Designing a nanobody against a mycobacterial PknH-like extracellular domain

The starting design is a 124-residue nanobody modelled against a PknH-like extracellular domain-containing protein from Mycobacterium. Its CDR2 and the adjoining framework lie along one of the target's strands, while CDR3 reaches across a neighbouring surface of helix and sheet. All structures and changes in binding described here come from computation, and none has been checked by experiment.

Target sequence: MASEPGDNNDHWVNQAVVSFPSAAKASSFVETTAGKWKNCAGKTVTVTNKSKTYRWTFAQVVGSPPRITMLETQEGAEGWECQRAMSVANNVIVDINSCGYHITDQGGALVDKIHKETKY

Starting nanobody: QVQLVESGGGLVQPGGSLRLSCAASGFTLSNYVTGWFRQDPGKEREFVAALSGSGDTTAYADSVKGRFTISRDNAKNTLYLQMNNPKPEDTAVYYCARGRPDSLFISPLDFDYWGQGTQVTVSS

Structure prediction before any mutation:
């Protein structure tokens, strides 16, 4: 999760593109991941880095394999949210965390764009 | 080969304390995000606590914050969960888990390896 909003931070993105030995293994990874994300749905987690403490609440998992997203909202941060998004195409997984104040589906849109524009 | 072996479970009275241990082999704890999950029969695994490889970042589920403490002994390559003031709803099988290689961010969404679990029962 992105740590906190800052004076100059309107948006934060972290991305990973991971290739697997086979499409079946990549698909299996997303299936397993969907289950892991569901374990956090509706729950609140407190993260402490040194002296700073943040509380994050997980929404429900949206969608199902091969494409899932999940919103996380930071308590008391005036609407700062992160959308985690993961999708598989063939043997490649794109994993995005997109944070900001007006998150709608920026993470999902980025996953889709990377798959569309990347030759596998 | 990566191995995580939990121990220290058992019966504890409400308000007492119990410390769980997780002996790791095949990797160095301080290079990974590591943590604890728990599971009641018939329910999904639930995140409990995590510790960054550097040790600078901790995360706790709201239900255990203030009562449980995660820690690590690097010389013994062992992760701990100190359970203070346990409640009957803390009854579960507790699993030690390894996440991603150490990073600036802890996410309960990113754990890949689990041990076999140790049962904790809090008497009612």
């Amino acid at each position: 999760m992105a740590s906190e909003p800052g004076d100059n931070n309107d948006h934060w993105v972290n991305q990973a593109v991971v290739s697997f030995p086979s499409a079946a293994k990549a698909s299996s990874f997303v299936e397993t991941t969907a289950g892991k994300w569901k374990n956090c749905a509706g729950k609140t987690v407190t993260v402490t880095n040194k002296s700073k403490t943040y509380r994050w609440t997980f929404a429900q998992v949206v969608g199902s394999p091969p494409r899932i997203t999940m919103l996380e909202t930071q308590e008391g941060a005036e609407g700062w949210e992160c959308q985690r998004a993961m999708s598989v195409a063939n043997n490649v997984i794109v994993d995005i965390n997109s944070c900001g104040y007006h998150i709608t589906d920026q993470g999902g849109a980025l996953v889709d764009k990377i798959h569309k524009e990347t030759k596998y | 080969q990566v191995q995580l072996v939990e121990s220290g479970g058992g019966l504890v009275q409400p308000g007492g304390s119990l410390r769980l241990s997780c002996a790791a082999s095949g990797f160095t704890l301080s290079n990974y995000v590591t943590g604890w999950f728990r599971q009641d029969p018939g329910k999904e695994r639930e995140f409990v606590a995590a510790l960054s490889g550097s040790g600078d970042t901790t995360a706790y589920a709201d239900s255990v914050k203030g009562r449980f403490t995660i820690s690590r002994d690097n010389a013994k390559n062992t992760l701990y969960l100190q359970m203070n003031n346990p409640k009957p709803e803390d009854t579960a099988v507790y699993y030690c888990a390894r996440g991603r290689p150490d990073s600036l961010f802890i996410s309960p969404l990113d754990f890949d390896y689990w041990g076999q679990g140790t049962q904790v029962t809090v008497s009612s």

Numbering is sequential along each chain and follows no antibody scheme. Binder residues D56, T58, Y60 and D62 pair backbone to backbone with target K50, T48, T46 and T44. In CDR3, F105 rests on target M1, A2 and W12, while P108 and L109 sit against a hydrophobic patch around target C40 and F58. Binder R100, D110 and D112 form salt bridges with target D95, R84 and K36, respectively. Every swap is in the binder, and each mutant is made from and compared with the running best, initially this design.

The first mutant combines D56->S with F111->Y and is predicted to bind far more weakly. D56 lay against target K50, and F111 hydrogen bonded through its backbone to target K36. Both new residues could in principle keep the backbone bonds, but the mutant cannot be placed reliably on the target, so the contacts leave the drop unexplained.

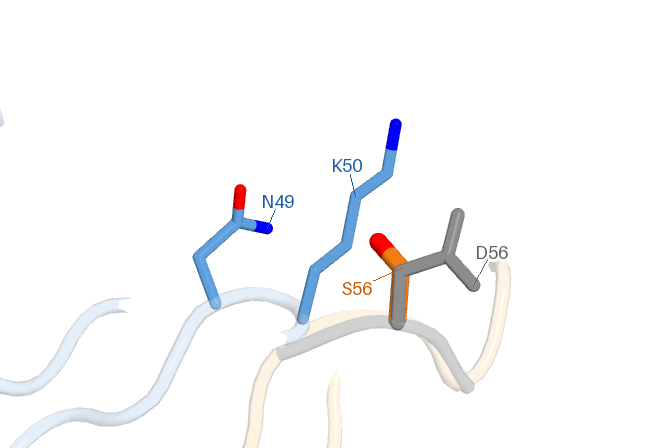
D56->S laid onto the earlier pose, with the old side chain gray, the new one orange and target N49 and K50 blue. The close-ups each come from a single predicted structure, whose polar contacts are dashed; some don't hold up in repeat predictions, and the text doesn't count them.

With D56->T alone, predicted affinity is essentially unchanged. Threonine keeps the backbone hydrogen bond to target K50 but no longer packs against it, and binder F105 loses touch with target W12. This suggests the backbone pairing matters more here than the aspartate's charge. The starting design stays the running best.

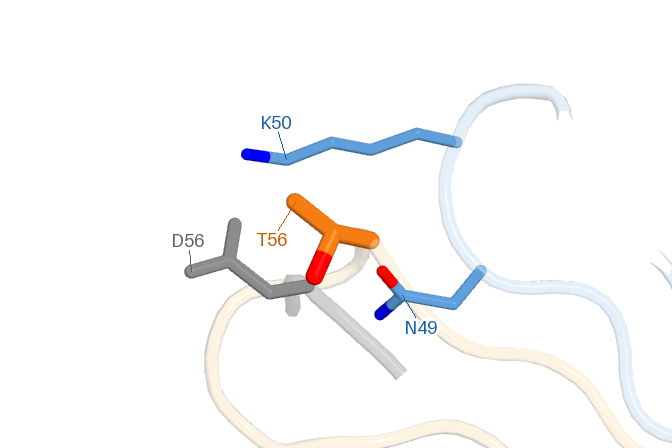
D56->T beside target N49 and K50.

Pairing D56->N with L109->P is expected to reduce affinity. L109 nestled among target W37, C40, F58 and M70, and the mutant has no dependable binding geometry. Proline reaches less far than leucine and constrains the backbone, which makes it a plausible cause, though its effect cannot be separated from that of the swap beside target K50.

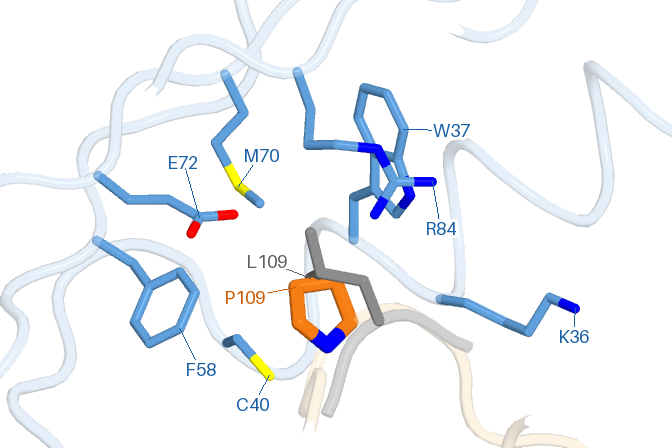
L109->P among target residues including W37, C40, F58 and M70.

The mutant carrying I106->L and F111->Y scores far below the running best. I106 had no stable contact with the target, F111 offered a backbone bond to target K36, and where their replacements sit is uncertain. Such mild swaps might act through the shape of CDR3, but the contacts do not show how.

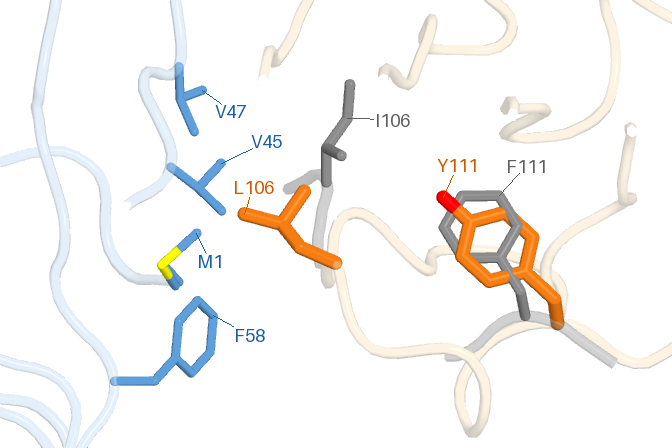
I106->L and F111->Y laid onto the earlier pose, with target M1, V45, V47 and F58.

With D112->G, predicted affinity falls. Glycine cannot make the aspartate's salt bridge to target K36, and no clear bound arrangement emerges. The likely problem is that it gives up a contact, offers nothing in exchange and makes the loop more flexible.

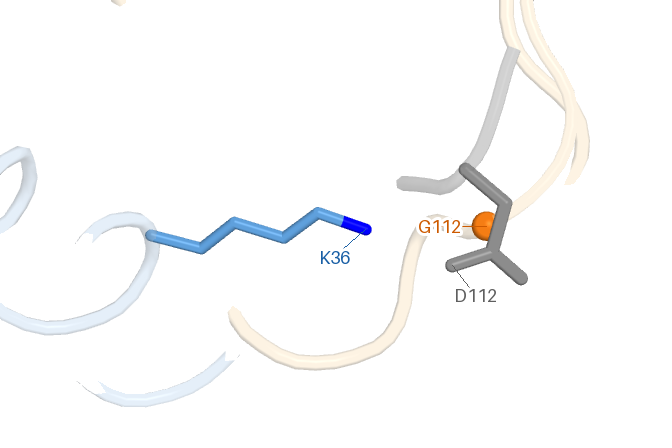
D112->G next to target K36.

The L109->Q mutant is predicted to bind more weakly. Its placement is unresolved, but the swap puts a polar amide where leucine met target W37, C40, F58 and M70. Burying an amide costs its hydrogen bonds to water, which this greasy patch probably cannot repay.

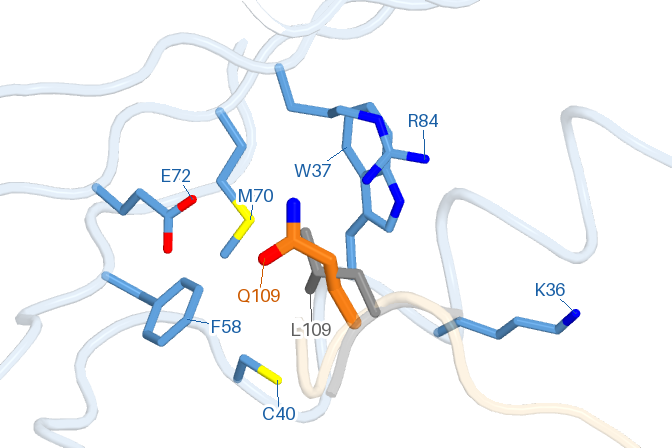
L109->Q with target residues including W37, C40, F58 and M70.

Next door, P108->E is expected to reduce affinity sharply. Proline sat against target C40 and F58, and the glutamate version finds no convincing fit. A charge seems ill suited to that nonpolar surface, and losing the ring may also loosen the loop.

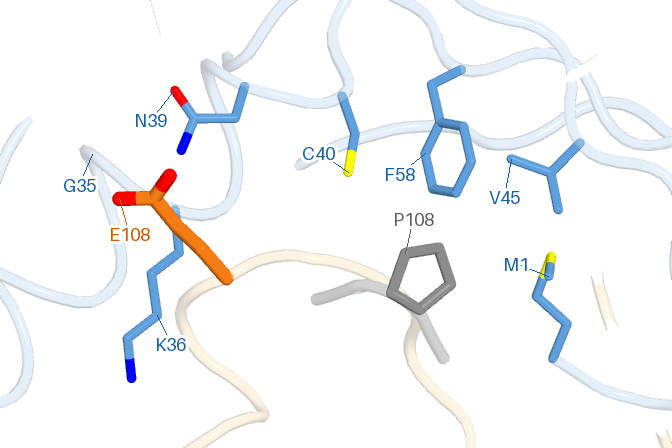
P108->E laid onto the earlier pose, near target C40, V45 and F58.

When F111->Y is combined with D112->E, the modelled interface deteriorates badly. Both original residues engaged target K36, and although glutamate keeps the charge, the new contacts cannot be read with confidence. Every mutant containing F111->Y has fared very poorly, which casts suspicion on the added hydroxyl, but none of them isolates it.

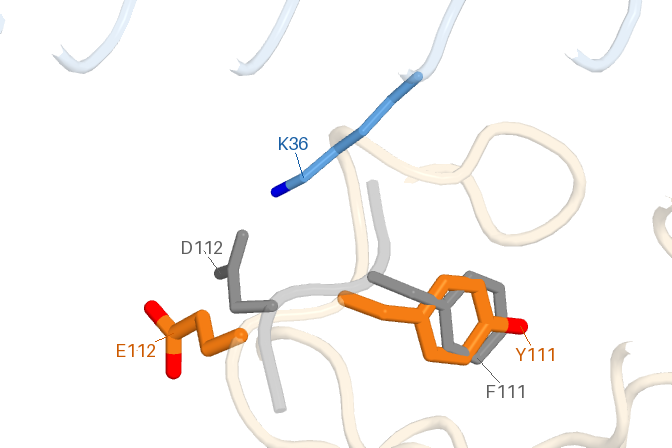
F111->Y and D112->E laid onto the earlier pose, beside target K36.

R100->W together with F105->V scores below the running best. Tryptophan cannot replace arginine's salt bridge to target D95, and valine has less surface than phenylalanine to offer target M1, A2 and W12. Either loss could be responsible, and the modelled complex is too uncertain to say which.

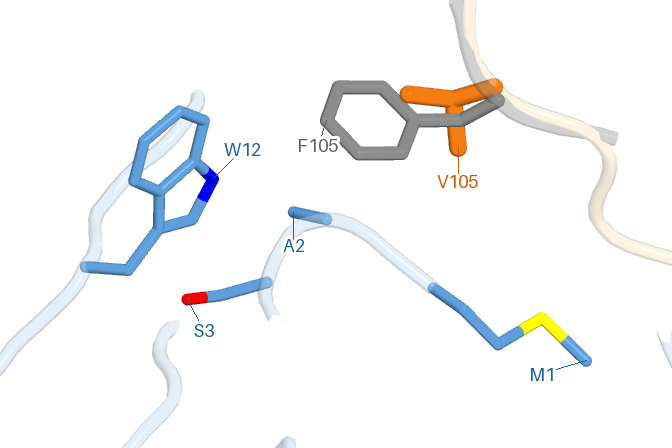
F105->V near target M1, A2, S3 and W12.

With D56->P and D112->S, predicted affinity falls steeply. Proline lacks a backbone NH and could disturb the pairing with target K50, while serine gives up the salt bridge to target K36 and adds little surface. Both are inferences from the old contacts, since the mutant has no trustworthy pose.

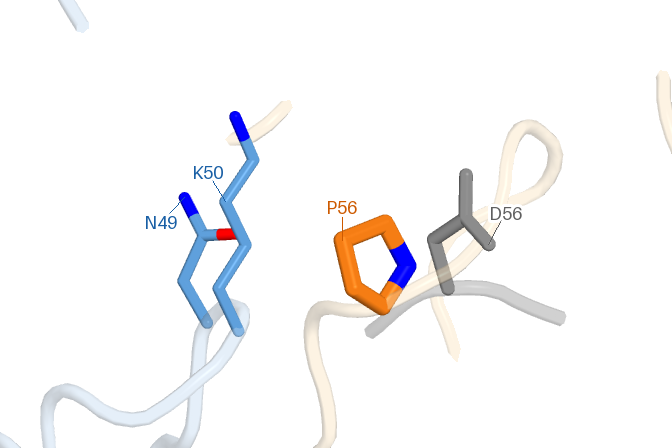
D56->P beside target N49 and K50.

The single swap D110->S is predicted to bind far more weakly. The aspartate had mixed surroundings, bridging to target R84 while lying near the like-charged target D95. The serine mutant does not settle into a clear position. A small polar group may be a poor substitute in this loop arrangement, but the contacts do not establish why the penalty is so large.

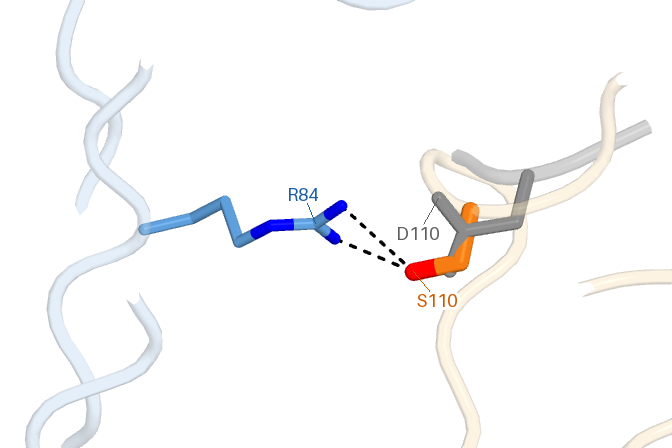
D110->S next to target R84.

Combining F105->Y with L109->I makes the modelled interface deteriorate severely. One swap adds a hydroxyl to the ring lying on the target's N-terminal residues. The other moves a branch closer to the backbone in the patch around target W37 and F58. Shape may matter as well as hydrophobicity, though without a reliable pose neither swap can be singled out.

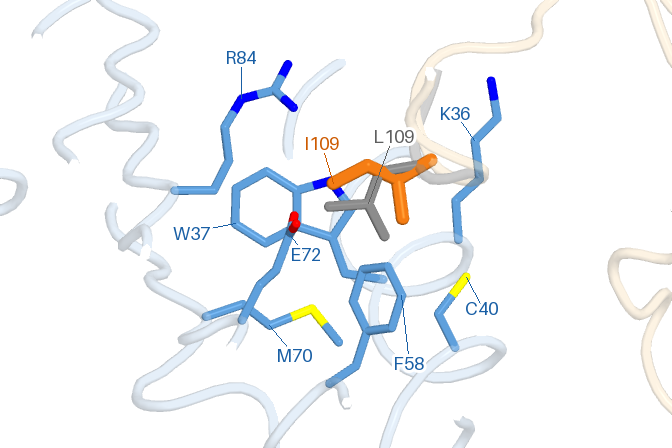
L109->I among target residues including W37, C40, F58 and M70.

D112->W is expected to enhance affinity, and this mutant becomes the running best. In place of the salt bridge to target K36, the indole packs against target V18, F20, F29, M86 and D95. Binder R100 also gains hydrogen bonds to target N14 and the backbone of D95. There are costs: binder F111 loses its bond to target K36, binder R45 comes close to that same positive lysine, and binder D62 stops packing against target T44. Covering a largely hydrophobic patch apparently outweighs all this, and it is something glycine, serine and glutamate are poorly equipped to do.

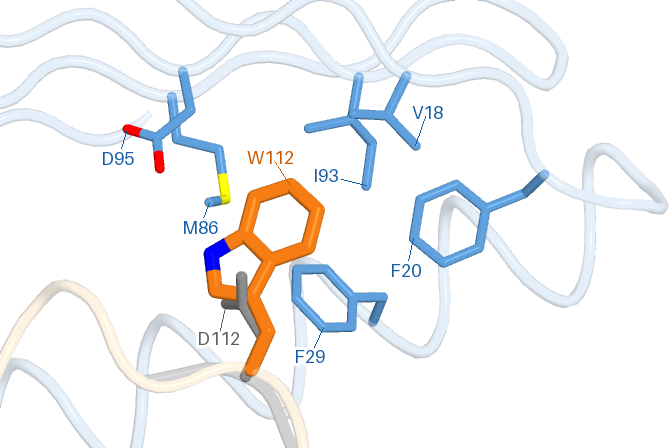
D112->W, with the old binder laid onto the new pose, among target V18, F20, F29, M86, I93 and D95.

On that background, R100->H is predicted to bind more weakly. Arginine reached target N14, A16 and D95 through hydrogen bonds, packing and a salt bridge, whereas histidine only grazes A16 and D95. Binder D102 also loses its backbone bond to target N14. New packing by binder F105 on target N14 and by binder I106 on target V47 does not compensate, presumably because the site calls for arginine's length and charge.

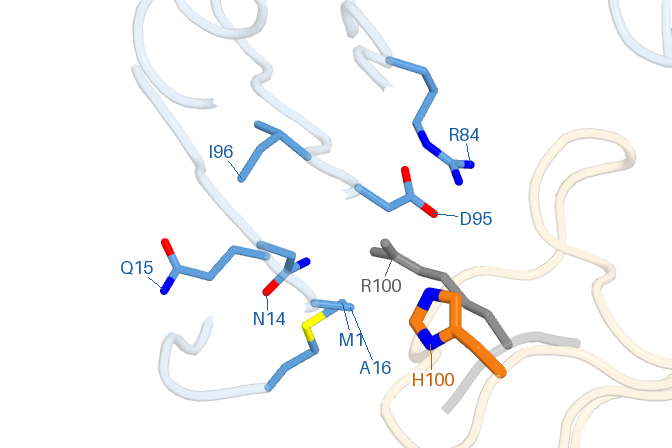
R100->H near target N14, A16, R84 and D95.

With D110->A, predicted affinity rises sharply, and the swap joins W112 in the running best. The salt bridge to target R84 disappears, and alanine only brushes that residue. The gains lie elsewhere, as binder E44, F105 and W112 pick up packing against target G35, E72 and I93, respectively. A small nonpolar residue may let the loop seat more closely. Serine here did very badly, but it was tried before W112 was present, so the contrast could reflect the background, the hydroxyl or both.

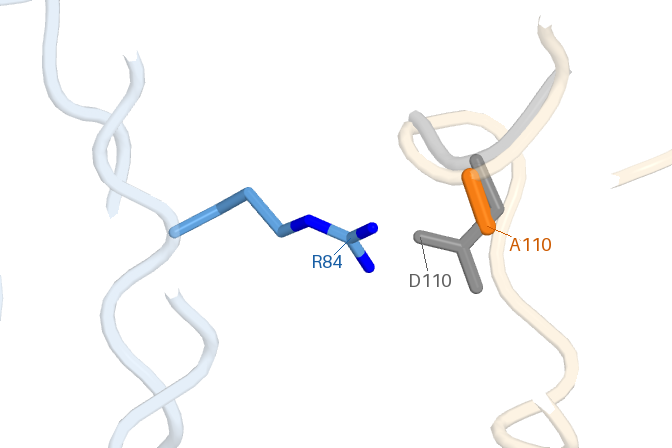
D110->A next to target R84.

W112->Y scores below the running best. Tyrosine keeps the hydrogen bond that tryptophan now makes to target D95 and still touches target F29 and M86, but it loses packing against V18, F20, I93 and D95. Binder D102 loses its bond to target N14, and binder L109 takes over from F105 against target E72. The smaller ring appears to leave too much of the patch uncovered, and tryptophan stays.

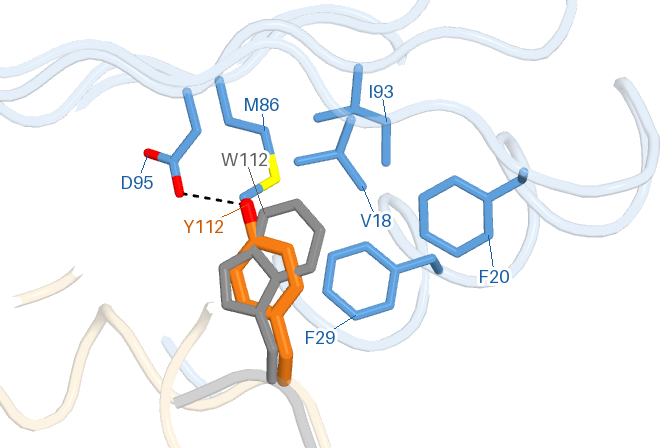
W112->Y among target V18, F20, F29, M86, I93 and D95.

The mutant with S103->D and F105->S is predicted to bind more tightly, and both swaps are carried forward. S103 hardly reached target R84, while aspartate forms a salt bridge with it, despite lying near target D95. F105, which by this stage rested on target S3, W56, E72 and C82, gives way to a serine that hydrogen bonds to target N97. Giving R84 an acidic partner again is an appealing explanation, but the gain belongs to the pair.

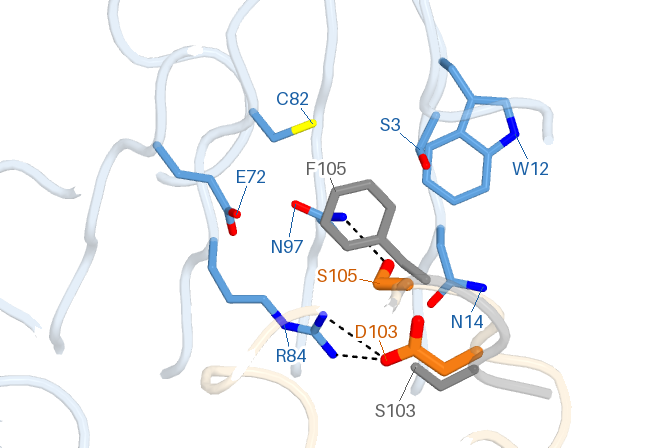
F105->S and S103->D with target residues including S3, E72, C82, R84 and N97.

With P108->F, the modelled interface deteriorates greatly. Proline touched target C40, V45 and F58, and the larger phenylalanine keeps only F58. Binder R100 gains packing and a hydrogen bond to the backbone at target D95, without rescuing the result. Since glutamate also did poorly here, the position seems to depend on proline's compact shape or backbone constraint.

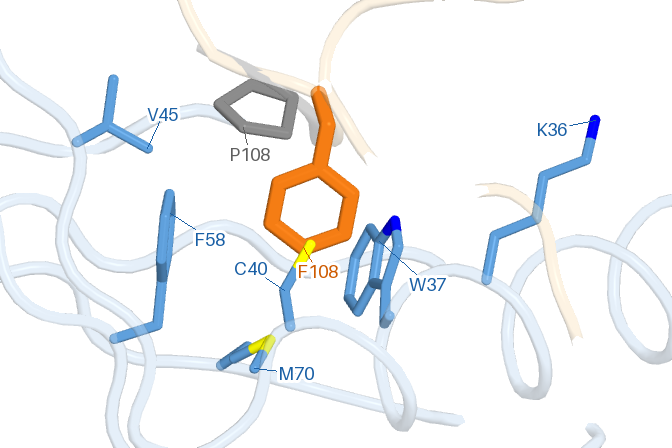
P108->F near target C40, V45 and F58.

The best design overall carries S103->D, F105->S, D110->A and D112->W, all in CDR3. It is predicted to bind far more tightly than the starting nanobody, and its interface is modelled with confidence.

Final nanobody: QVQLVESGGGLVQPGGSLRLSCAASGFTLSNYVTGWFRQDPGKEREFVAALSGSGDTTAYADSVKGRFTISRDNAKNTLYLQMNNPKPEDTAVYYCARGRPDDLSISPLAFWYWGQGTQVTVSS

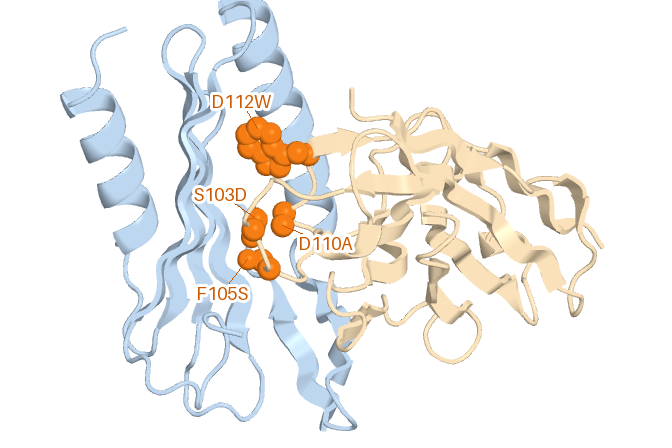
The whole final complex, with the target pale blue, the binder pale orange and the side chains that differ from the start as orange spheres.

For this target, the predictions favor a binder that pairs its backbone with target T46, T48 and K50 and covers two hydrophobic patches with CDR3. Binder positions 56, 58 and 60 supply the pairing, with aspartate and threonine about equal at 56. The patch around target W37, C40, F58 and M70 suits binder P108 and L109. The patch formed by target V18, F20, F29, M86 and I93 prefers a large aromatic at binder position 112, where tryptophan scores above both tyrosine and the original aspartate.

Around those anchors, the predictions favor binder R100 facing target D95 and N14, alanine at 110 when W112 is present, and binder D103 with S105 as partners for target R84 and N97. They argue against charge or bulk at binder position 108, a polar residue at 109 and a shorter side chain at 100. Tyrosine at 111, proline at 56 or 109 and isoleucine at 109 also deserve caution, though each appeared only alongside another swap. An existing salt bridge can be worth giving up here when the modelled result is better packing.